Designing a minibinder for an archaeal DUF424 protein

The target is a DUF424 family protein from a Candidatus Woesearchaeota archaeon.

Target sequence: MNFIVAQKQGPHGIILIVTDKDLIGHLFSEGNKQLDLTKEFYHGEEKNKEQVKSILGQAQHLHVTGKHAVALGIEQNLIDPKRILWVQQVPHAEVVME

The site is made mostly of strands and their neighboring loops, with F41 and Y42 contributed by a helix. An 82-residue minibinder meets it mainly through its first two helices.

Starting binder: DVIDFLIDILDDYSRRLLKRGVSPAEMVSKNVWVALSFAEAHNLPFSPEDIEAVLRNVFRDRDPERVGRLLRREIRELAARQ

Computed backbone of the complex, before any changes:
């Protein structure tokens, strides 16, 4: 259960992008919804669950993709399970923190 | 719908910013950045009018002429960075 984590600097804080490792390099598309995980936006370092847990609180903007990443975000009380975007059965959530 | 998902995110974010007493200019700047980041991540076609329409909906209960001027300025400044 490993993740790919990208970190970017935004004008208002850190953007943290956490994706299930096995989804990287794939495009999921359904109607007008896309999760294009081939993009460099999602490229990052491999981290385990505990490593991800230690950094989630630093994010100003959080992008979470995949059943394991979303489950982790829910476990950490950062993601509302009622606000999940589903694309070809892949869950995605975004959280913006002040 | 992906636009409804974005509106929900921005609506929640703007309500929290409002509780903190954030200025209209700062509110607009932060929400424009979130909308652009979202469009990039989801391969949504970039249209300044689309961004403005979404954010006018989010801010509909505030001074619409002032908000509109701030939105157009912020969107124009971002386009100029290209």
């Amino acid at each position: 259960m490993n993740f790919i984590v990208a970190q970017k600097q935004g004008p208002h804080g850190i953007i943290l992008i956490v994706t299930d490792k096995d989804l990287i390099g794939h495009l999921f598309s359904e109607g007008n919804k896309q999760l294009d995980l081939t993009k460099e936006f999602y490229h990052g370092e491999e981290k385990n669950k505990e490593q991800v847990k230690s950094i989630l609180g630093q994010a100003q903007h959080l992008h979470v993709t995949g059943k394991h990443a979303v489950a982790l975000g829910i476990e950490q009380n950062l993601i509302d399970p009622k606000r999940i975007l589903w694309v070809q059965q892949v869950p995605h959530a975004e959280v913006v923190m002040e | 719908d992906v636009i409804d998902f974005l509106i929900d995110i921005l609506d929640d974010y703007s309500r929290r910013l409002l509780k903190r007493g954030v200025s209209p200019a700062e509110m607009v700047s932060k929400n424009v950045w979130v909308a652009l980041s979202f469009a990039e991540a989801h391969n949504l076609p970039f249209s300044p009018e689309d961004i403005e329409a979404v954010l006018r909906n989010v801010f509909r209960d505030r001074d619409p002429e002032r908000v509109g001027r701030l939105l157009r300025r912020e969107i124009r400044e971002l386009a100029a960075r290209q």

All structures and effects on binding here come from prediction, not experiment. Each design is made from the best so far, called the parent, and compared with it. Changes always refer to the binder, and target residues are identified as such.

1. What does S37A do in helix 2? Result: It is predicted to be neutral, so the parent stays. The serine only grazes target H63, and alanine makes no lasting contact. The hydroxyl seems to contribute little in this parent.

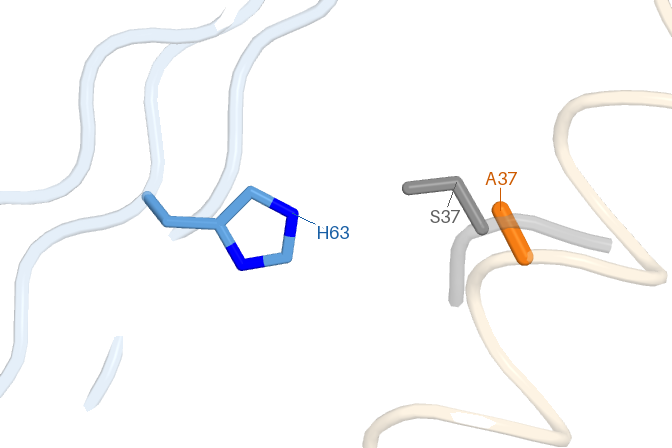
S37A beside target H63, with the old side chain in gray, the new one in orange and the target's residues in blue. Dashes in these pictures mark polar contacts in a single prediction; a bond that most other predictions lack is treated as absent in the text.

2. How does V32A, also in helix 2, fare? Result: It is predicted to stabilize the complex greatly and becomes the parent. Neither side chain keeps contact with the target, so the effect is probably indirect. Binder W33 gains target G13 and Q60, while binder F5 trades target I84 for E94. A smaller, helix-friendly residue may let the binder settle differently.

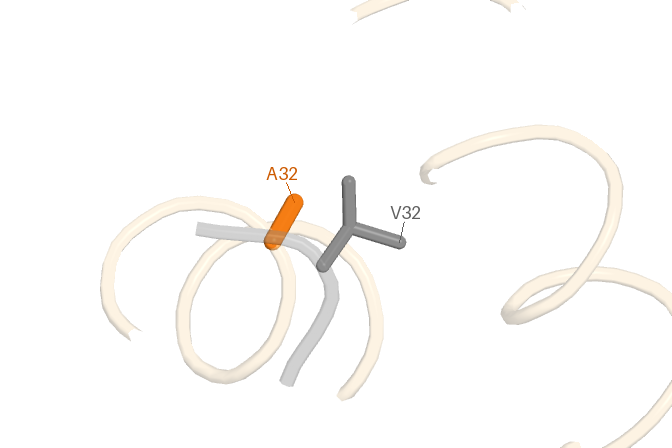
V32A, with no target residue close enough to draw.

3. What about P45K, in the loop after helix 2? Result: The computed effect is neutral, and the change is not kept. Neither proline nor lysine engages the target.

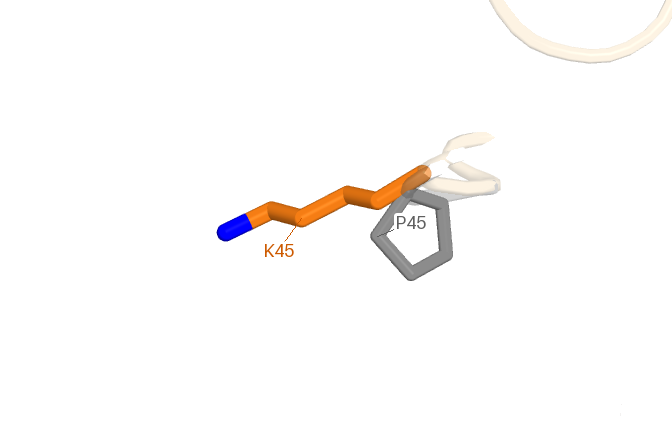
P45K, with no target residue near enough to show.

4. What happens when A35I and H42L are combined in helix 2? Result: The pair is predicted to be neutral, leaving the parent in place. Position 35 stays off the interface. Binder H42 rests against target H92 and hydrogen-bonds to E94, whereas leucine gives up that bond and nestles among target L35, L85 and H92. Either both changes matter little or their effects cancel.

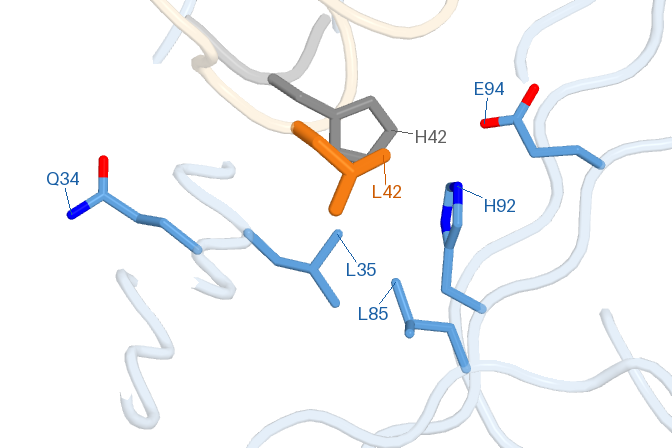
H42L with target Q34, L35, L85, H92 and E94.

5. How do F5I and R16A in helix 1 compare with the parent? Result: Together they are predicted to destabilize the complex and are discarded. The F5 ring spans target L85, H92, A93 and E94, but isoleucine reaches only L85. Alanine loses the R16 hydrogen bond to the backbone of target V96 and only brushes E98. Either loss could be responsible.

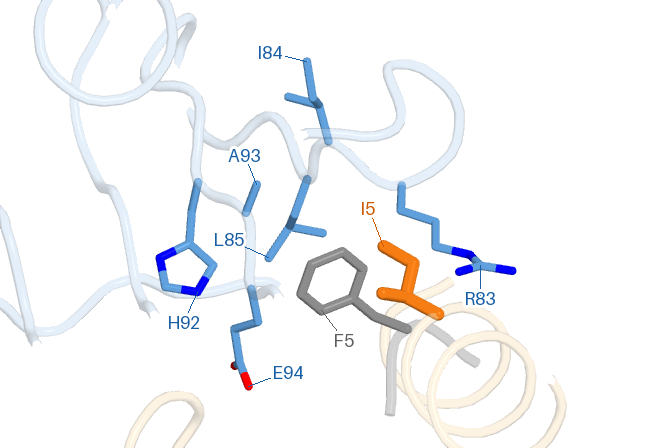
F5I with target R83, I84, L85, H92, A93 and E94.

6. Does S23P, in the loop between helices 1 and 2, make a difference? Result: No appreciable change in binding is predicted, and the parent stands. Proline can stiffen a loop, but neither residue here makes a lasting contact with the target.

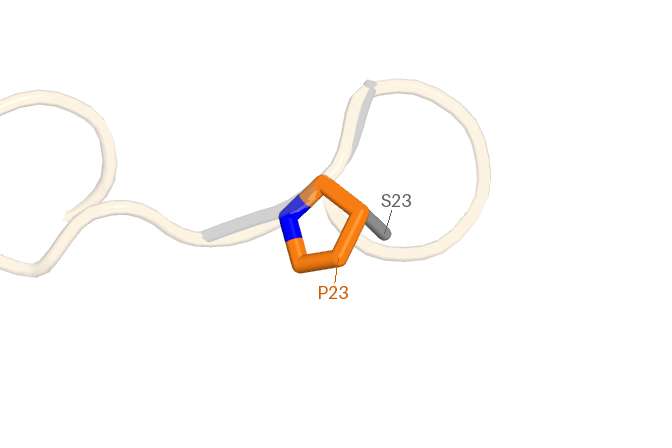
S23P, with no target residue within drawing distance.

7. What does I9E do in helix 1? Result: It is computed to be unfavorable and is dropped. Isoleucine lies against target E94, while glutamate forms a salt bridge with target R83 instead. The new ion pair probably fails to repay the lost packing and the cost of placing a negative charge near E94.

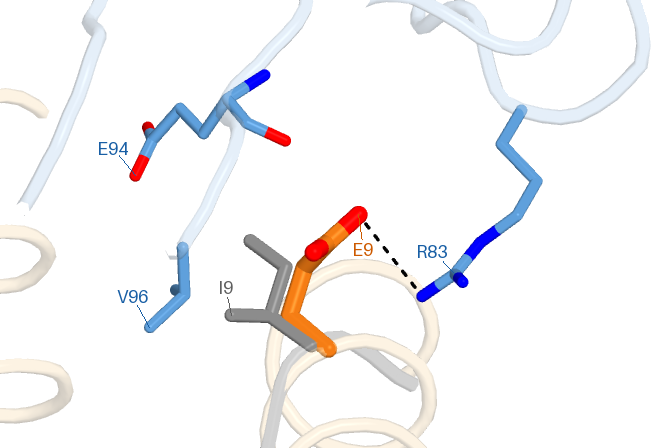
I9E with target R83, E94 and V96.

8. How does K30Y in helix 2 turn out? Result: The prediction is deleterious, so lysine stays. Both side chains lean on target H12, and the contacts do not explain the difference.

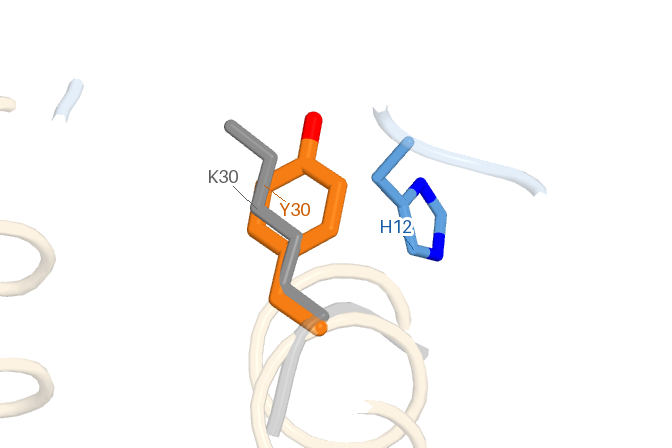
K30Y beside target H12.

9. What comes of pairing H42L with P45K? Result: The combination is predicted to stabilize the complex and becomes the parent. Leucine again exchanges the hydrogen bond to target E94 for contact with L35 and L85, keeping H92, and binder D1 and V2 now reach target N32. K45 stays clear of the target. Since P45K alone is neutral, a nonpolar side chain between the target's leucines is the likelier explanation. Yet H42L with A35I brings no gain, so context seems to matter.

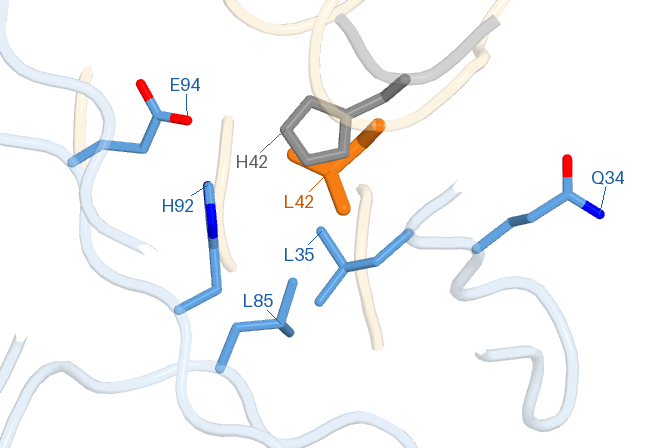
H42L among target Q34, L35, L85, H92 and E94.

10. What is the effect of V2F and F5Y in helix 1? Result: It is predicted to be neutral, and neither is kept. Position 2 moves from target N32 to K33, L85 and V87. Tyrosine retains the ring's contacts with target R83, I84, L85 and E94, adding hydrogen bonds to the backbone of R83 and E94. Losses elsewhere, including binder I9 against target E94, may offset these additions.

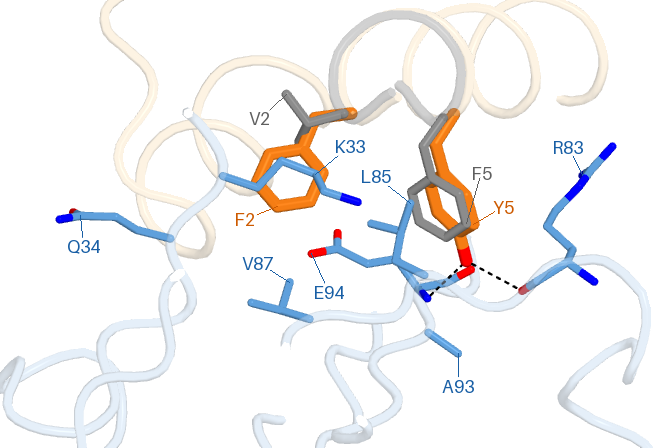
F5Y and V2F with target K33, Q34, R83, L85, V87, A93 and E94.

11. How about E40D and N43M, around the end of helix 2? Result: They are predicted to destabilize the complex severely and are rejected. The shorter aspartate still touches target F41, but loses the salt bridge and backbone hydrogen bond with K39. Methionine lies against target D36 and K39 without the asparagine's hydrogen bonds to Q34 and K39. This polar patch appears to need polar partners, though the two changes cannot be weighed separately.

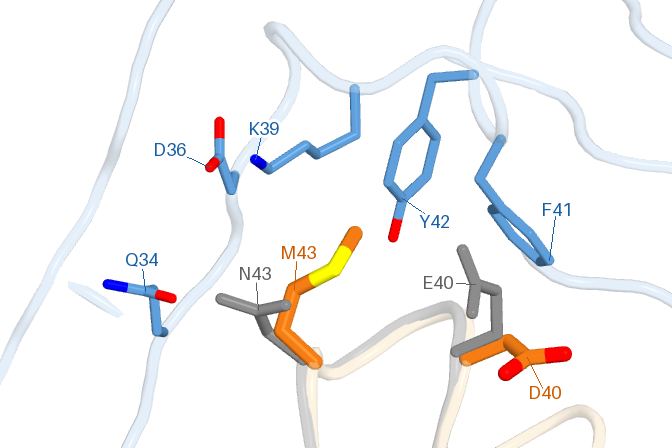
N43M and E40D with target Q34, D36, K39, F41 and Y42.

12. What do I9L in helix 1 and V34S in helix 2 do together? Result: The computed outcome is neutral, so the parent remains. Leucine keeps target E94 and extends to V95 and V96. Serine only skims target H61 and V96, which valine sits against. Packing gained at one position may balance packing lost at the other.

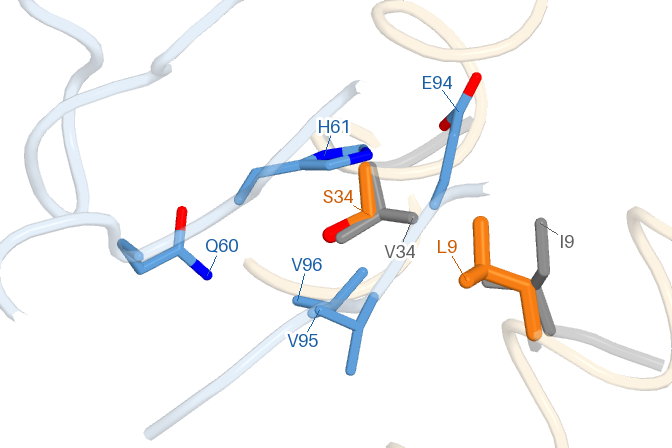
I9L and V34S with target Q60, H61, E94, V95 and V96.

13. Does V2I, early in helix 1, matter? Result: It is predicted to be neutral and is not adopted. Valine rests on target N32, while isoleucine makes only glancing contact with N32, K33 and L85. Binder D1 also loses its hydrogen bond to target N32, apparently at little cost.

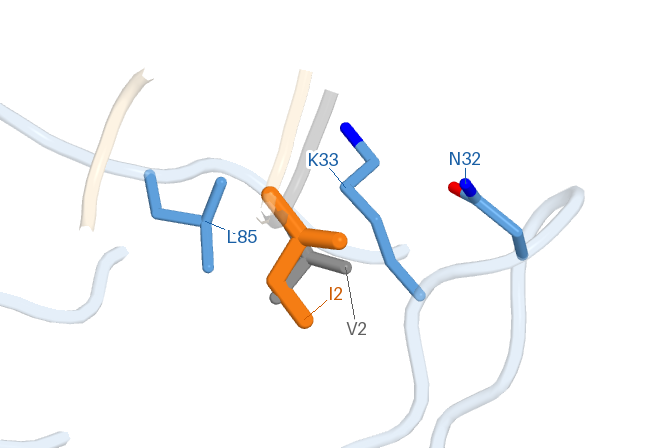
V2I with target N32, K33 and L85.

14. What does D1S do at the binder's N-terminus? Result: Predicted binding is about the same, and the parent is retained. Serine loses the hydrogen bond to target N32, and binder V2 lets go of N32 too. These peripheral contacts look dispensable.

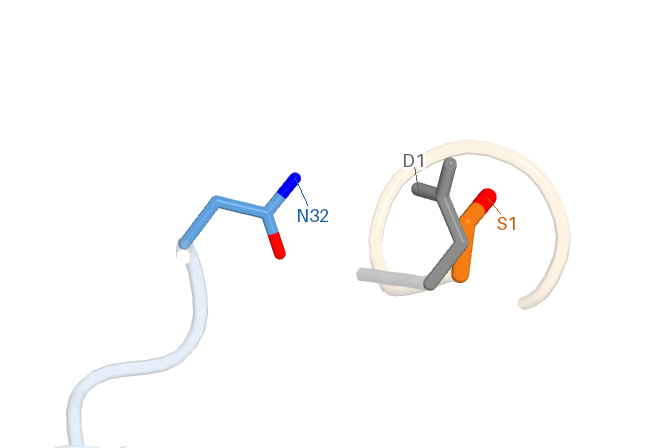
D1S beside target N32.

15. How do A41L and L42F fare at the end of helix 2? Result: The pair is computed to be strongly unfavorable and is dropped. Binder A41 fits against target F41 and H63, with a backbone hydrogen bond to Y42. Leucine shifts to target L35, Y42 and H92, bonding backbone to backbone with D36. Binder F42 keeps the same neighbors as L42. The combined bulk may push the helix end out of its seat.

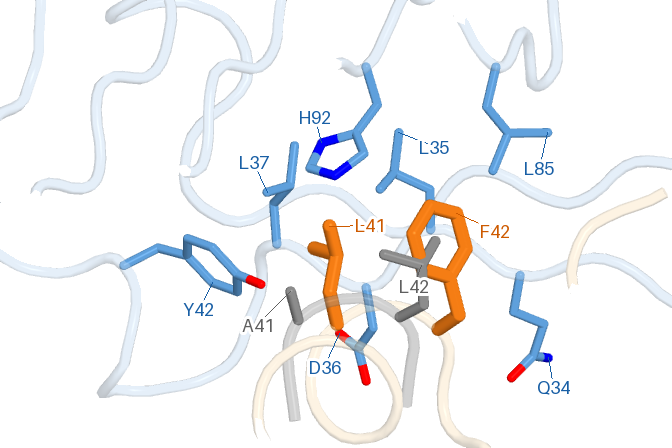
A41L and L42F with target Q34, L35, D36, L37, Y42, L85 and H92.

16. What about V2L? Result: A neutral effect is predicted, and valine stays. Leucine keeps target N32 and adds K33, while binder D1 loses its bond to N32. The position seems indifferent to the exact shape of a nonpolar side chain.

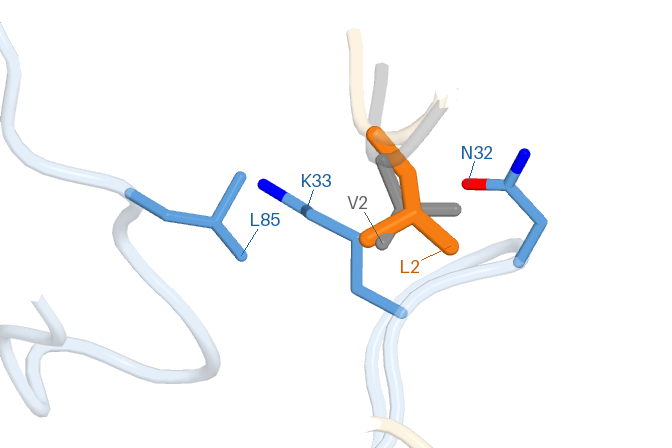
V2L with target N32, K33 and L85.

17. And what does V2K do? Result: It is predicted to be highly deleterious and is not kept. Lysine still touches target N32 and adds a hydrogen bond to its backbone. Elsewhere, however, binder W33 loses target G13 and Q60, and binder L42 loses target L35. Since nonpolar replacements are tolerated, a positive charge near target K33 may be what unsettles the interface.

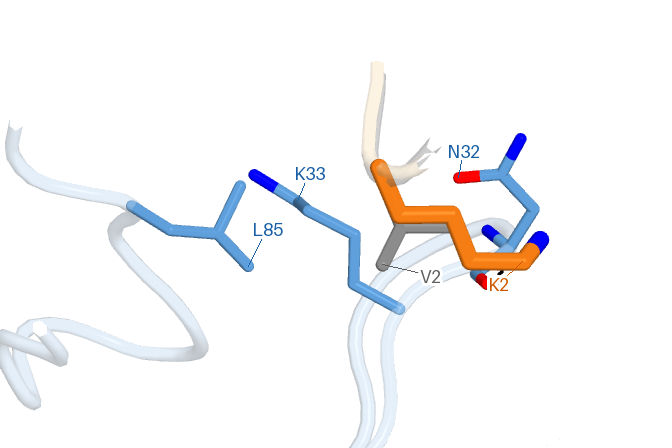
V2K with target N32, K33 and L85.

The best overall is design 9, which carries V32A, H42L and P45K. It is predicted to bind far better than the starting binder, with a confidently modelled interface.

Final binder: DVIDFLIDILDDYSRRLLKRGVSPAEMVSKNAWVALSFAEALNLKFSPEDIEAVLRNVFRDRDPERVGRLLRREIRELAARQ

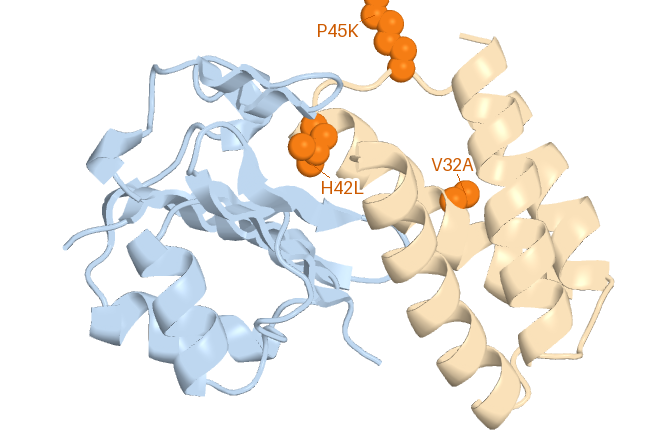
The final complex, with the target in pale blue, the binder in pale orange and the side chains that differ from the start as orange spheres.

So what does this target want? On helix 1, the predictions favor an aromatic ring at binder position 5, spread over target R83 to L85 and E94, and a nonpolar residue at position 9 beside target E94. Binder D12 pairs with target R83, and binder R16 bonds to the backbone of target V96. Position 2 accepts several nonpolar side chains.

On helix 2, the predictions favor lysine over tyrosine at position 30 and alanine over valine at 32. Binder W33, never varied, covers target G10 to G13, I15 and Q60. The helix ends best with a small A41 against target F41 and H63, and L42 among target L35, L85 and H92. Binder E40 and N43 supply polar partners for target K39 and Q34.

The predictions argue against lysine at binder position 2, glutamate at 9, shrinking 5 and 16 together, enlarging 41 and 42 together, and removing the polar bonds of 40 and 43 together. A new hydrogen bond or salt bridge does not by itself improve predicted binding, especially when existing packing is lost along the way.